The surface this binder covers combines the faces of helices with the edge of a nearby strand. Acidic and other polar side chains dominate it, with hydrophobic patches between them. It belongs to a DUF503 domain-containing protein from an unclassified member of Candidatus Omnitrophota, and the chain shown may be one domain of a larger protein. The binder is a nanobody, a single antibody domain that makes contact mainly through three loops, CDR1 to CDR3. Every structure and binding outcome here is computed, not measured, and whether any design really binds is unknown.

Target sequence: MIVGVLHVDLHLPFAQSLKDKRSVLKSLKDQLHNRFHIAVAEDDANVKWQRAALGIAALGGDRVTVERCFQQIVEWLDTNRFIELIRVEQEWR

Starting nanobody: QVQLQESGGGLVQAGGSLRLSCAASRSLIDSNIMNWYRQPPGMQRELVATILRSGVISYADSVKGRFTISRDRARNTVYLQMNSLKPEDTGVYYCNAFRLPPGGPEPEDYWGQGTQVTVSS

Residues are numbered sequentially along each chain, not by an antibody scheme. On the target, the helices supply R68, Q71, Q72, V74, E75 and D78, and the strands supply L85, I86, V88 and E89. In the starting model, the binder's CDR1 places I33 on E75 and N35 against Q71. CDR2 lies along D78 and the strand residues. In CDR3, F98 and L100 rest on the helix, while D109 forms a salt bridge with R68. K64, in the framework, pairs with E89.

Each variant below changes the best design so far, which at first is the starting design.

## Variant 1: R53→Q + F98→Y

What follows from trading a CDR2 arginine for glutamine and a CDR3 phenylalanine for tyrosine? The variant is far inferior by the score, so the starting design stays the best so far. Before the change, R53 makes a backbone hydrogen bond to the target's D78, and F98 covers R68, Q71, Q72 and E75. Afterwards the model finds no placement it trusts. Tyrosine's added hydroxyl may suit F98's largely buried spot poorly, but the pair cannot be separated.

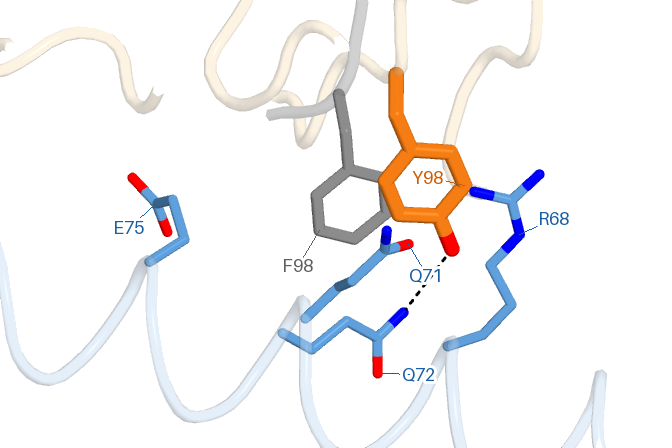
F98→Y in close-up, with the old side chain in gray, the new one in orange and the target's R68, Q71, Q72 and E75 in blue. In every panel, a dashed line is a polar contact in that particular model; the text goes by what most predictions agree on, which may be fewer bonds.

## Variant 2: L28→I + I33→L

Can two swaps between leucine and isoleucine, both in CDR1, matter? This variant is superior by the score and becomes the best design so far. Residue 28 has no steady target contact before or after. Residue 33 rests on the target's E75 in both forms, and L100 in CDR3 now also reaches W76. The substitutions preserve hydrophobic character and size, so the gain probably reflects a small change in fit; the contacts do not show which one matters.

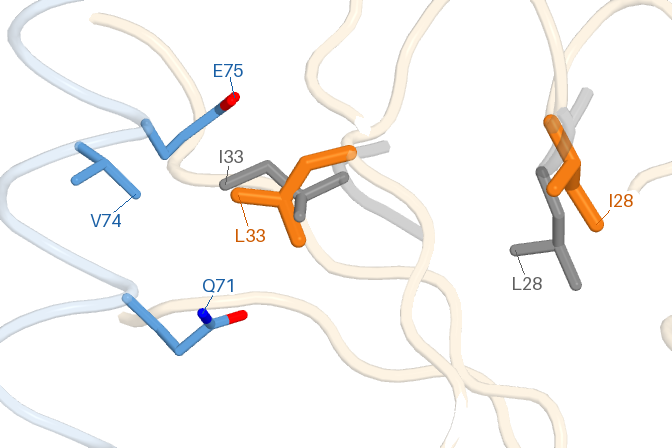
I33→L and L28→I in close-up, with target residues Q71, V74 and E75.

## Variant 3: S54→V + D109→V

What if valine replaces both a CDR2 serine and a CDR3 aspartate? Predicted binding is far weaker, and the best design so far is unchanged. S54 hydrogen-bonds to the target's D78 through both its backbone and its side chain, and D109 forms a salt bridge with R68. Valine's side chain can do neither job, which may be why no reliable pose emerges. The two losses come together, so neither can be singled out.

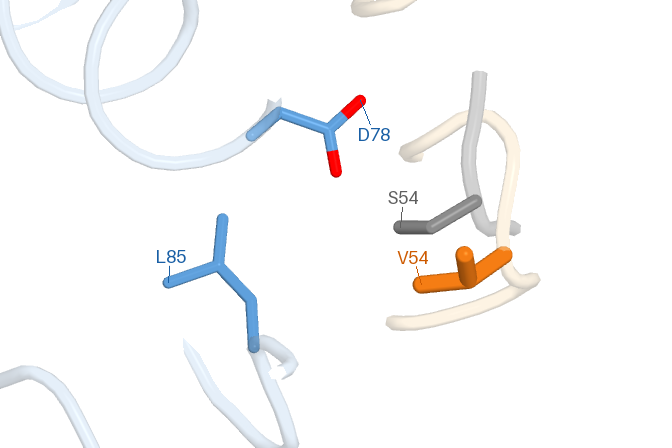
S54→V in close-up, with target residues D78 and L85.

## Variant 4: R53→K + S54→N

Would lysine and asparagine, both polar, serve at two neighboring CDR2 positions? By the score this variant is far inferior, and it is not carried forward. In the best design so far, R53 has a salt bridge with the target's E75 and a backbone hydrogen bond to D78, while S54 bonds twice to D78. Lysine keeps the positive charge and asparagine the polarity, yet the predicted arrangement is lost. Similar chemistry is apparently not enough, perhaps because asparagine is bulkier than serine.

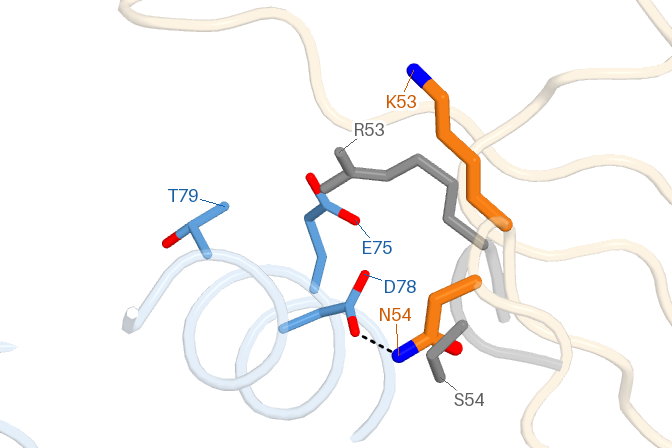
R53→K and S54→N in close-up, with target residues E75, D78 and T79.

## Variant 5: L33→F + S54→L

How does the interface take a phenylalanine in CDR1 along with a leucine in CDR2? Predicted binding is much weaker, so the best design so far remains in place. L33 sits on the target's E75, and S54 holds D78 by two hydrogen bonds; with both replaced, the model no longer commits to a pose. Leucine's side chain cannot hydrogen-bond to D78, a likely part of the problem, though the larger ring at 33 may contribute too.

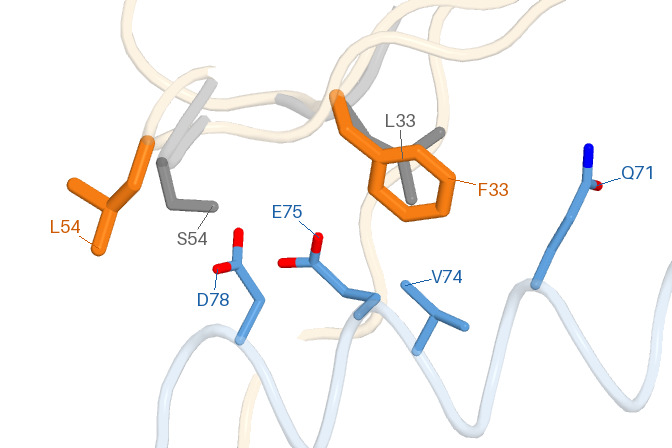
L33→F and S54→L in close-up, with target residues Q71, V74, E75 and D78.

## Variant 6: D109→S

Can serine stand in for the aspartate near the end of CDR3? This variant is far inferior by the score and is set aside. It is a single substitution, so the result belongs to position 109 alone. D109 makes a salt bridge with the target's R68, and serine, though polar, has no charge to offer. Losing that pairing is the likely reason the pose becomes unreliable.

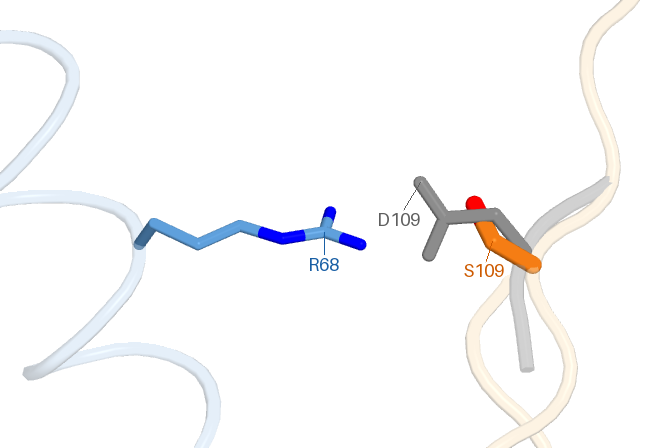
D109→S in close-up, with the variant laid onto the earlier design's pose and target residue R68 shown.

## Variant 7: F98→L + G104→R

What becomes of CDR3 when a phenylalanine is cut down to leucine and a glycine becomes arginine? The variant is superior by the score and is the new best design so far. L98 keeps the target's Q71 and Q72 but gives up R68 and E75, and R104 has no steady target contact. Elsewhere, N96 gains a hydrogen bond to R68 and framework L47 settles on E67 and Q71, while R53 loses its salt bridge with E75. A smaller residue at 98 may let the loops sit closer, but the pair shares the credit.

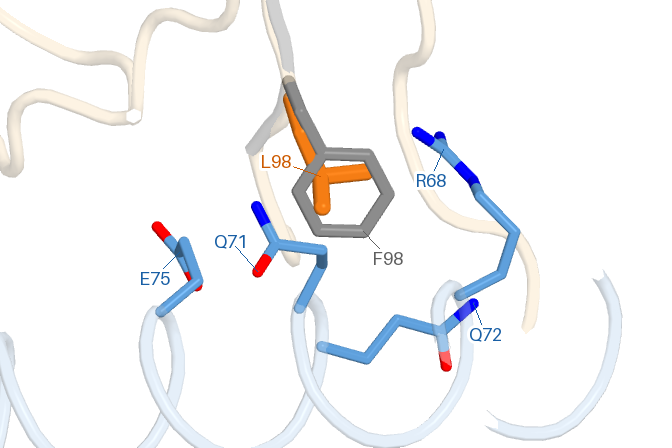
F98→L in close-up, with target residues R68, Q71, Q72 and E75.

## Variant 8: S54→N

Does asparagine work at CDR2 position 54 when nothing else changes? Predicted binding is far weaker, and the previous best is kept. Here the model does give a pose. S54's two hydrogen bonds to the target's D78 disappear, and N54's side chain bonds to the backbone of L85 instead. L33 also reaches V74 and L52 reaches L85, but these gains do not compensate. Asparagine's greater size may push it past the spot that serine fills.

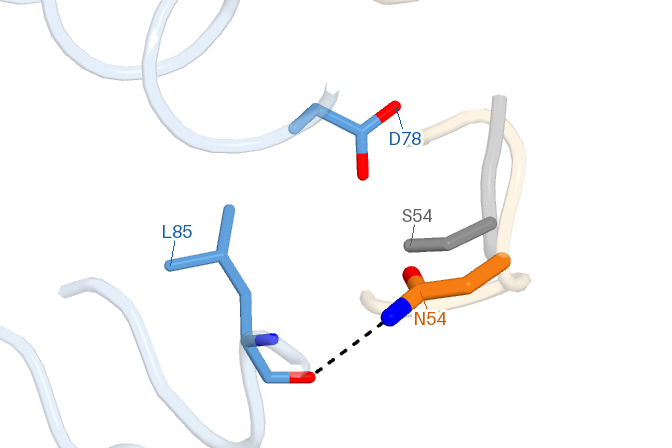
S54→N in close-up, with target residues D78 and L85.

## Variant 9: L33→S + L100→I

What if CDR1 swaps a leucine for serine while CDR3 swaps one for isoleucine? The score puts this variant far behind, so it is dropped. L33 covers the target's E75. L100 touches F36, Q72, E75 and W76 and adds a backbone hydrogen bond to E75. No dependable pose survives. Serine is small and polar, so it probably gives up hydrophobic contact at 33, but the change at 100 may matter as well.

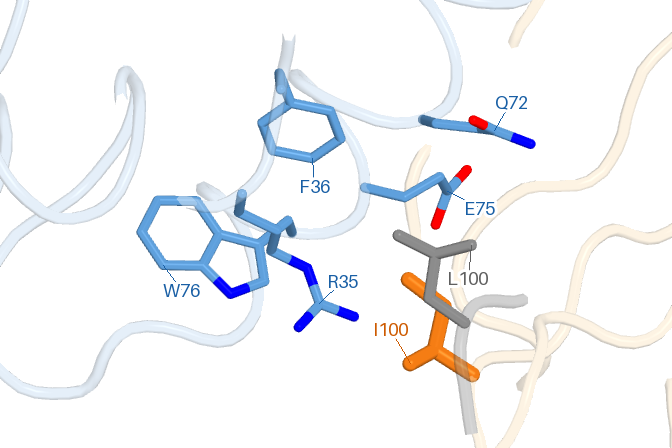
L100→I in close-up, with target residues R35, F36, Q72, E75 and W76.

## Variant 10: L33→R

The target's E75 is acidic, so would an arginine at CDR1 position 33 help? No: the variant is far inferior by the score, and the best design so far stands. L33 rests on E75, and opposite charge might seem an improvement, yet the model loses confidence in the pose. Arginine is long and charged, and the site apparently has no room for it or no way to repay burying it.

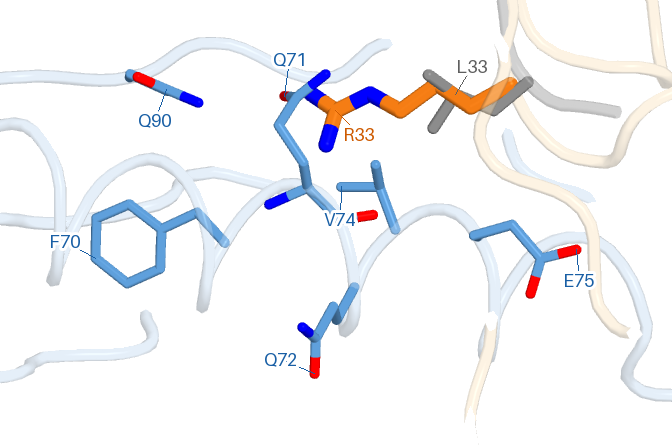
L33→R in close-up, with the variant laid onto the earlier design's pose and target residues F70, Q71, Q72, V74, E75 and Q90 shown.

## Variant 11: L52→F + R53→Q

How does CDR2 respond to a larger hydrophobic residue at 52 and an uncharged one at 53? Predicted binding drops far below the best design so far, which is retained. F52 stays on the target's V74 but exchanges D78 for V88. R53 had bonded to D78 through its backbone, and through its side chain to D78's backbone; Q53 hydrogen-bonds to E75 instead. L47, L98 and L100 also lose contacts with Q71 or Q72. The bulkier ring may shift the loop, though the two effects are entangled.

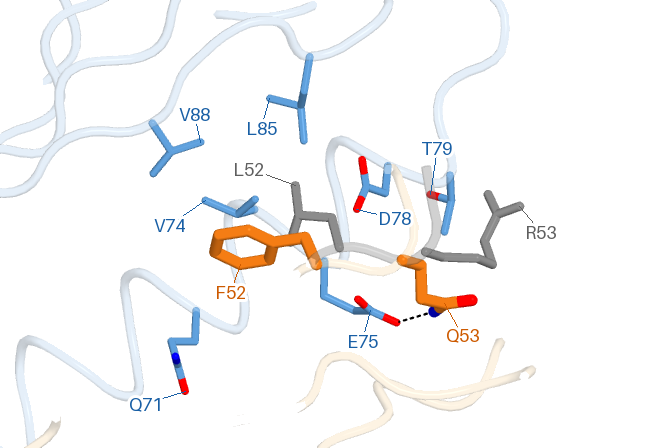
L52→F and R53→Q in close-up, with target residues Q71, V74, E75, D78, T79, L85 and V88.

## Variant 12: S54→K + R99→E

Could a lysine in CDR2 exploit the target's acidic D78 while a CDR3 arginine turns into glutamate? This variant is far inferior by the score and goes no further. K54 only grazes D78, N80 and I83, and both of S54's hydrogen bonds to D78 are gone. R99 had little contact with E75, and E99 has none that lasts. Y37 and N96 lose their hydrogen bonds to R68, and L47 leaves E67. Lysine's length may keep it from replacing a close-fitting serine.

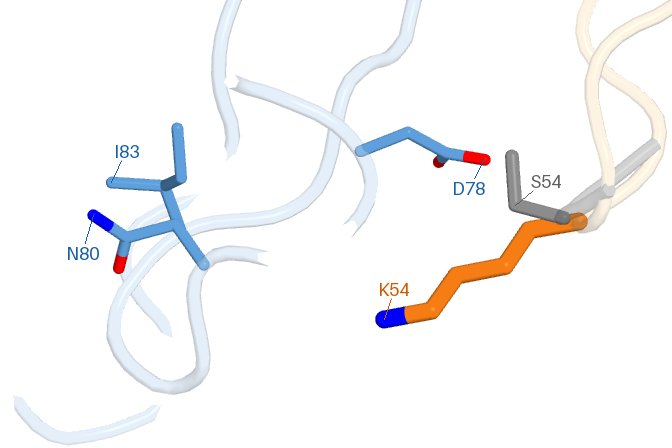
S54→K in close-up, with target residues D78, N80 and I83.

## Variant 13: V56→R

What does arginine do at CDR2 position 56? Predicted binding is far weaker, and the substitution is discarded. V56 lies against the target's L85 and I86. R56 keeps L85, loses I86 and gains a salt bridge with D78. Meanwhile S54 loses its backbone bond to D78, and R53's backbone bond moves from D78 to E75. The new salt bridge does not offset these changes, perhaps because a long charged side chain suits a hydrophobic patch badly.

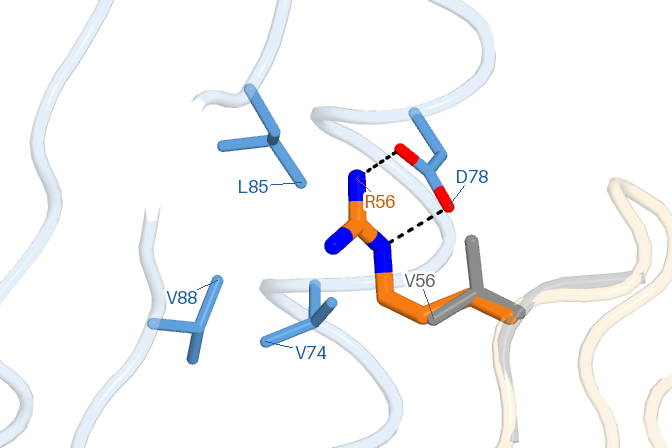
V56→R in close-up, with the old binder laid onto the new pose and target residues V74, D78, L85 and V88 shown.

## Variant 14: S31→N + L98→S

Can asparagine in CDR1 and serine in CDR3 hold the interface together? By the score the variant is far inferior, leaving the best design so far as it was. S31 makes only slight contact with the target's E75, whereas L98 covers Q71 and Q72. No trustworthy pose is predicted after the change. The loss of hydrophobic surface at 98 is the likelier cause, but the pairing leaves this open.

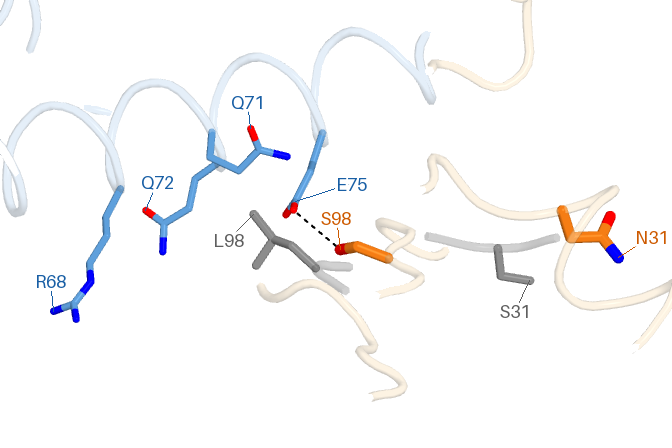
L98→S and S31→N in close-up, with target residues R68, Q71, Q72 and E75.

## Variant 15: V56→I + L100→P

Do an isoleucine in CDR2 and a proline in CDR3 keep enough hydrophobic character? Predicted binding is far weaker, so neither is kept. V56 covers the target's L85 and I86; L100 touches F36, Q72, E75 and W76, with a backbone hydrogen bond to E75. The model cannot place the variant with confidence. Proline is smaller than leucine and may fill that site poorly, but the slightly larger isoleucine is not cleared.

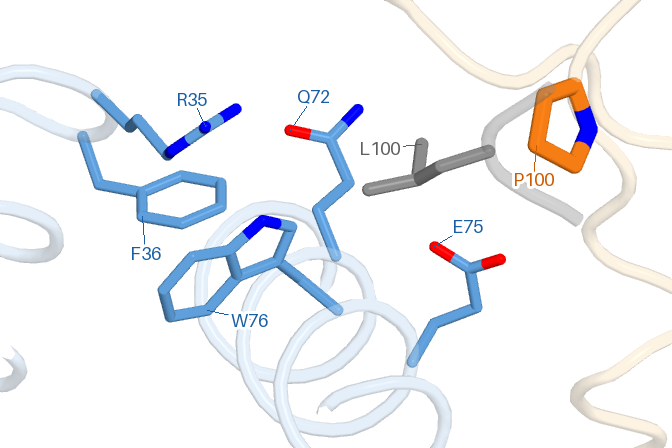
L100→P in close-up, with target residues R35, F36, Q72, E75 and W76.

## Variant 16: S58→Y

What does a tyrosine bring at the far end of CDR2, in place of serine? The variant is superior by the score and becomes the best design so far. S58 only brushes the target's V88. Y58 hydrogen-bonds to Q71 and covers V74, V88 and Q90, and framework Y37 gains contact with E67, including a hydrogen bond. L47 gives up Q71. Tyrosine's large aromatic ring and polar hydroxyl plausibly suit this mix of hydrophobic and polar neighbors, and here the substitution stands alone.

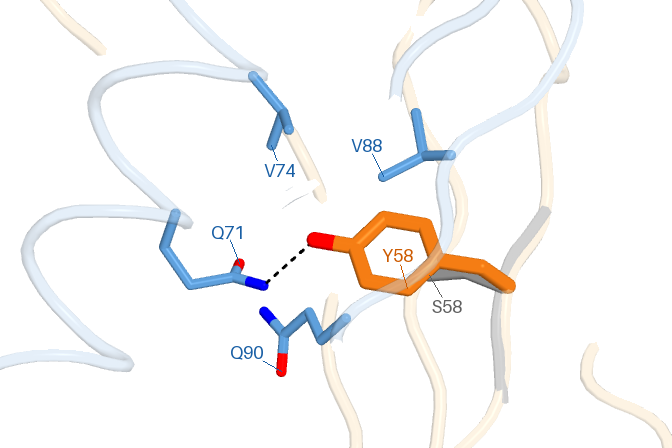
S58→Y in close-up, with target residues Q71, V74, V88 and Q90.

## Variant 17: S31→I + L98→I

Is isoleucine acceptable in both CDR1 position 31 and CDR3 position 98? This variant is far inferior by the score, and the best design so far stays. S31 barely meets the target's E75, while L98 covers Q71 and Q72; neither contact can be traced in a reliable pose afterwards. Isoleucine is as hydrophobic as leucine, so the contacts alone do not explain the size of the drop.

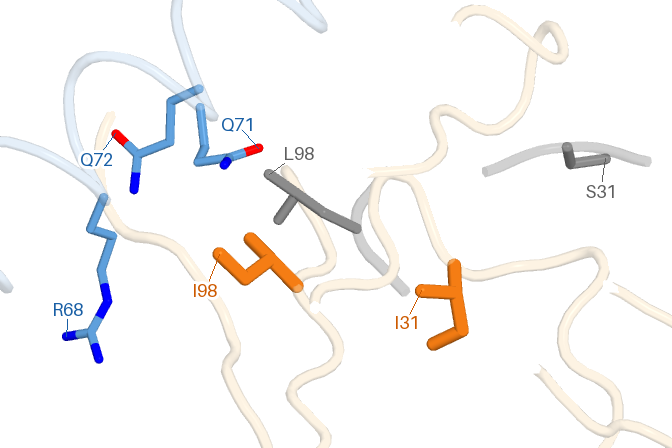
L98→I and S31→I in close-up, with target residues R68, Q71 and Q72.

## What this target wants from a binder

The overall best is the design reached with S58→Y, which also carries L28→I, I33→L, F98→L and G104→R. Its predicted binding is far stronger than that of the starting design.

Final nanobody: QVQLQESGGGLVQAGGSLRLSCAASRSIIDSNLMNWYRQPPGMQRELVATILRSGVIYYADSVKGRFTISRDRARNTVYLQMNSLKPEDTGVYYCNALRLPPGRPEPEDYWGQGTQVTVSS

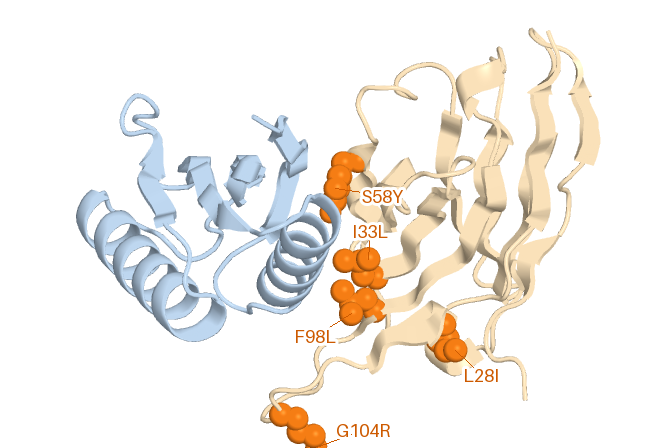
The whole final complex, with the target in pale blue, the binder in pale orange and the side chains that differ from the start as orange spheres.

The predictions favor a small serine at binder position 54, where backbone and side chain both bond to the target's D78. Asparagine fails there alone, and valine, leucine and lysine fail in pairs. They also favor an acidic residue at 109 to meet R68: serine alone loses that charge and ranks far lower. At 58, a tyrosine reaching Q71, V74, V88 and Q90 is the clearest gain.

Hydrophobic side chains of moderate size look best at 33, 56, 98 and 100. Arginine fails alone at 33 and at 56, even with acidic residues close by, so nearby opposite charge is no guarantee. Leucine is the best choice seen at 33 and 98, though each arrived with a partner, and the alternatives at 98 and 100 were tried only in pairs. Keeping L52 and R53 is the cautious course, since their replacements also came only in combination.

What to avoid, then, is bulk at 54, loss of the negative charge at 109, and long charged side chains at the hydrophobic positions 33 and 56.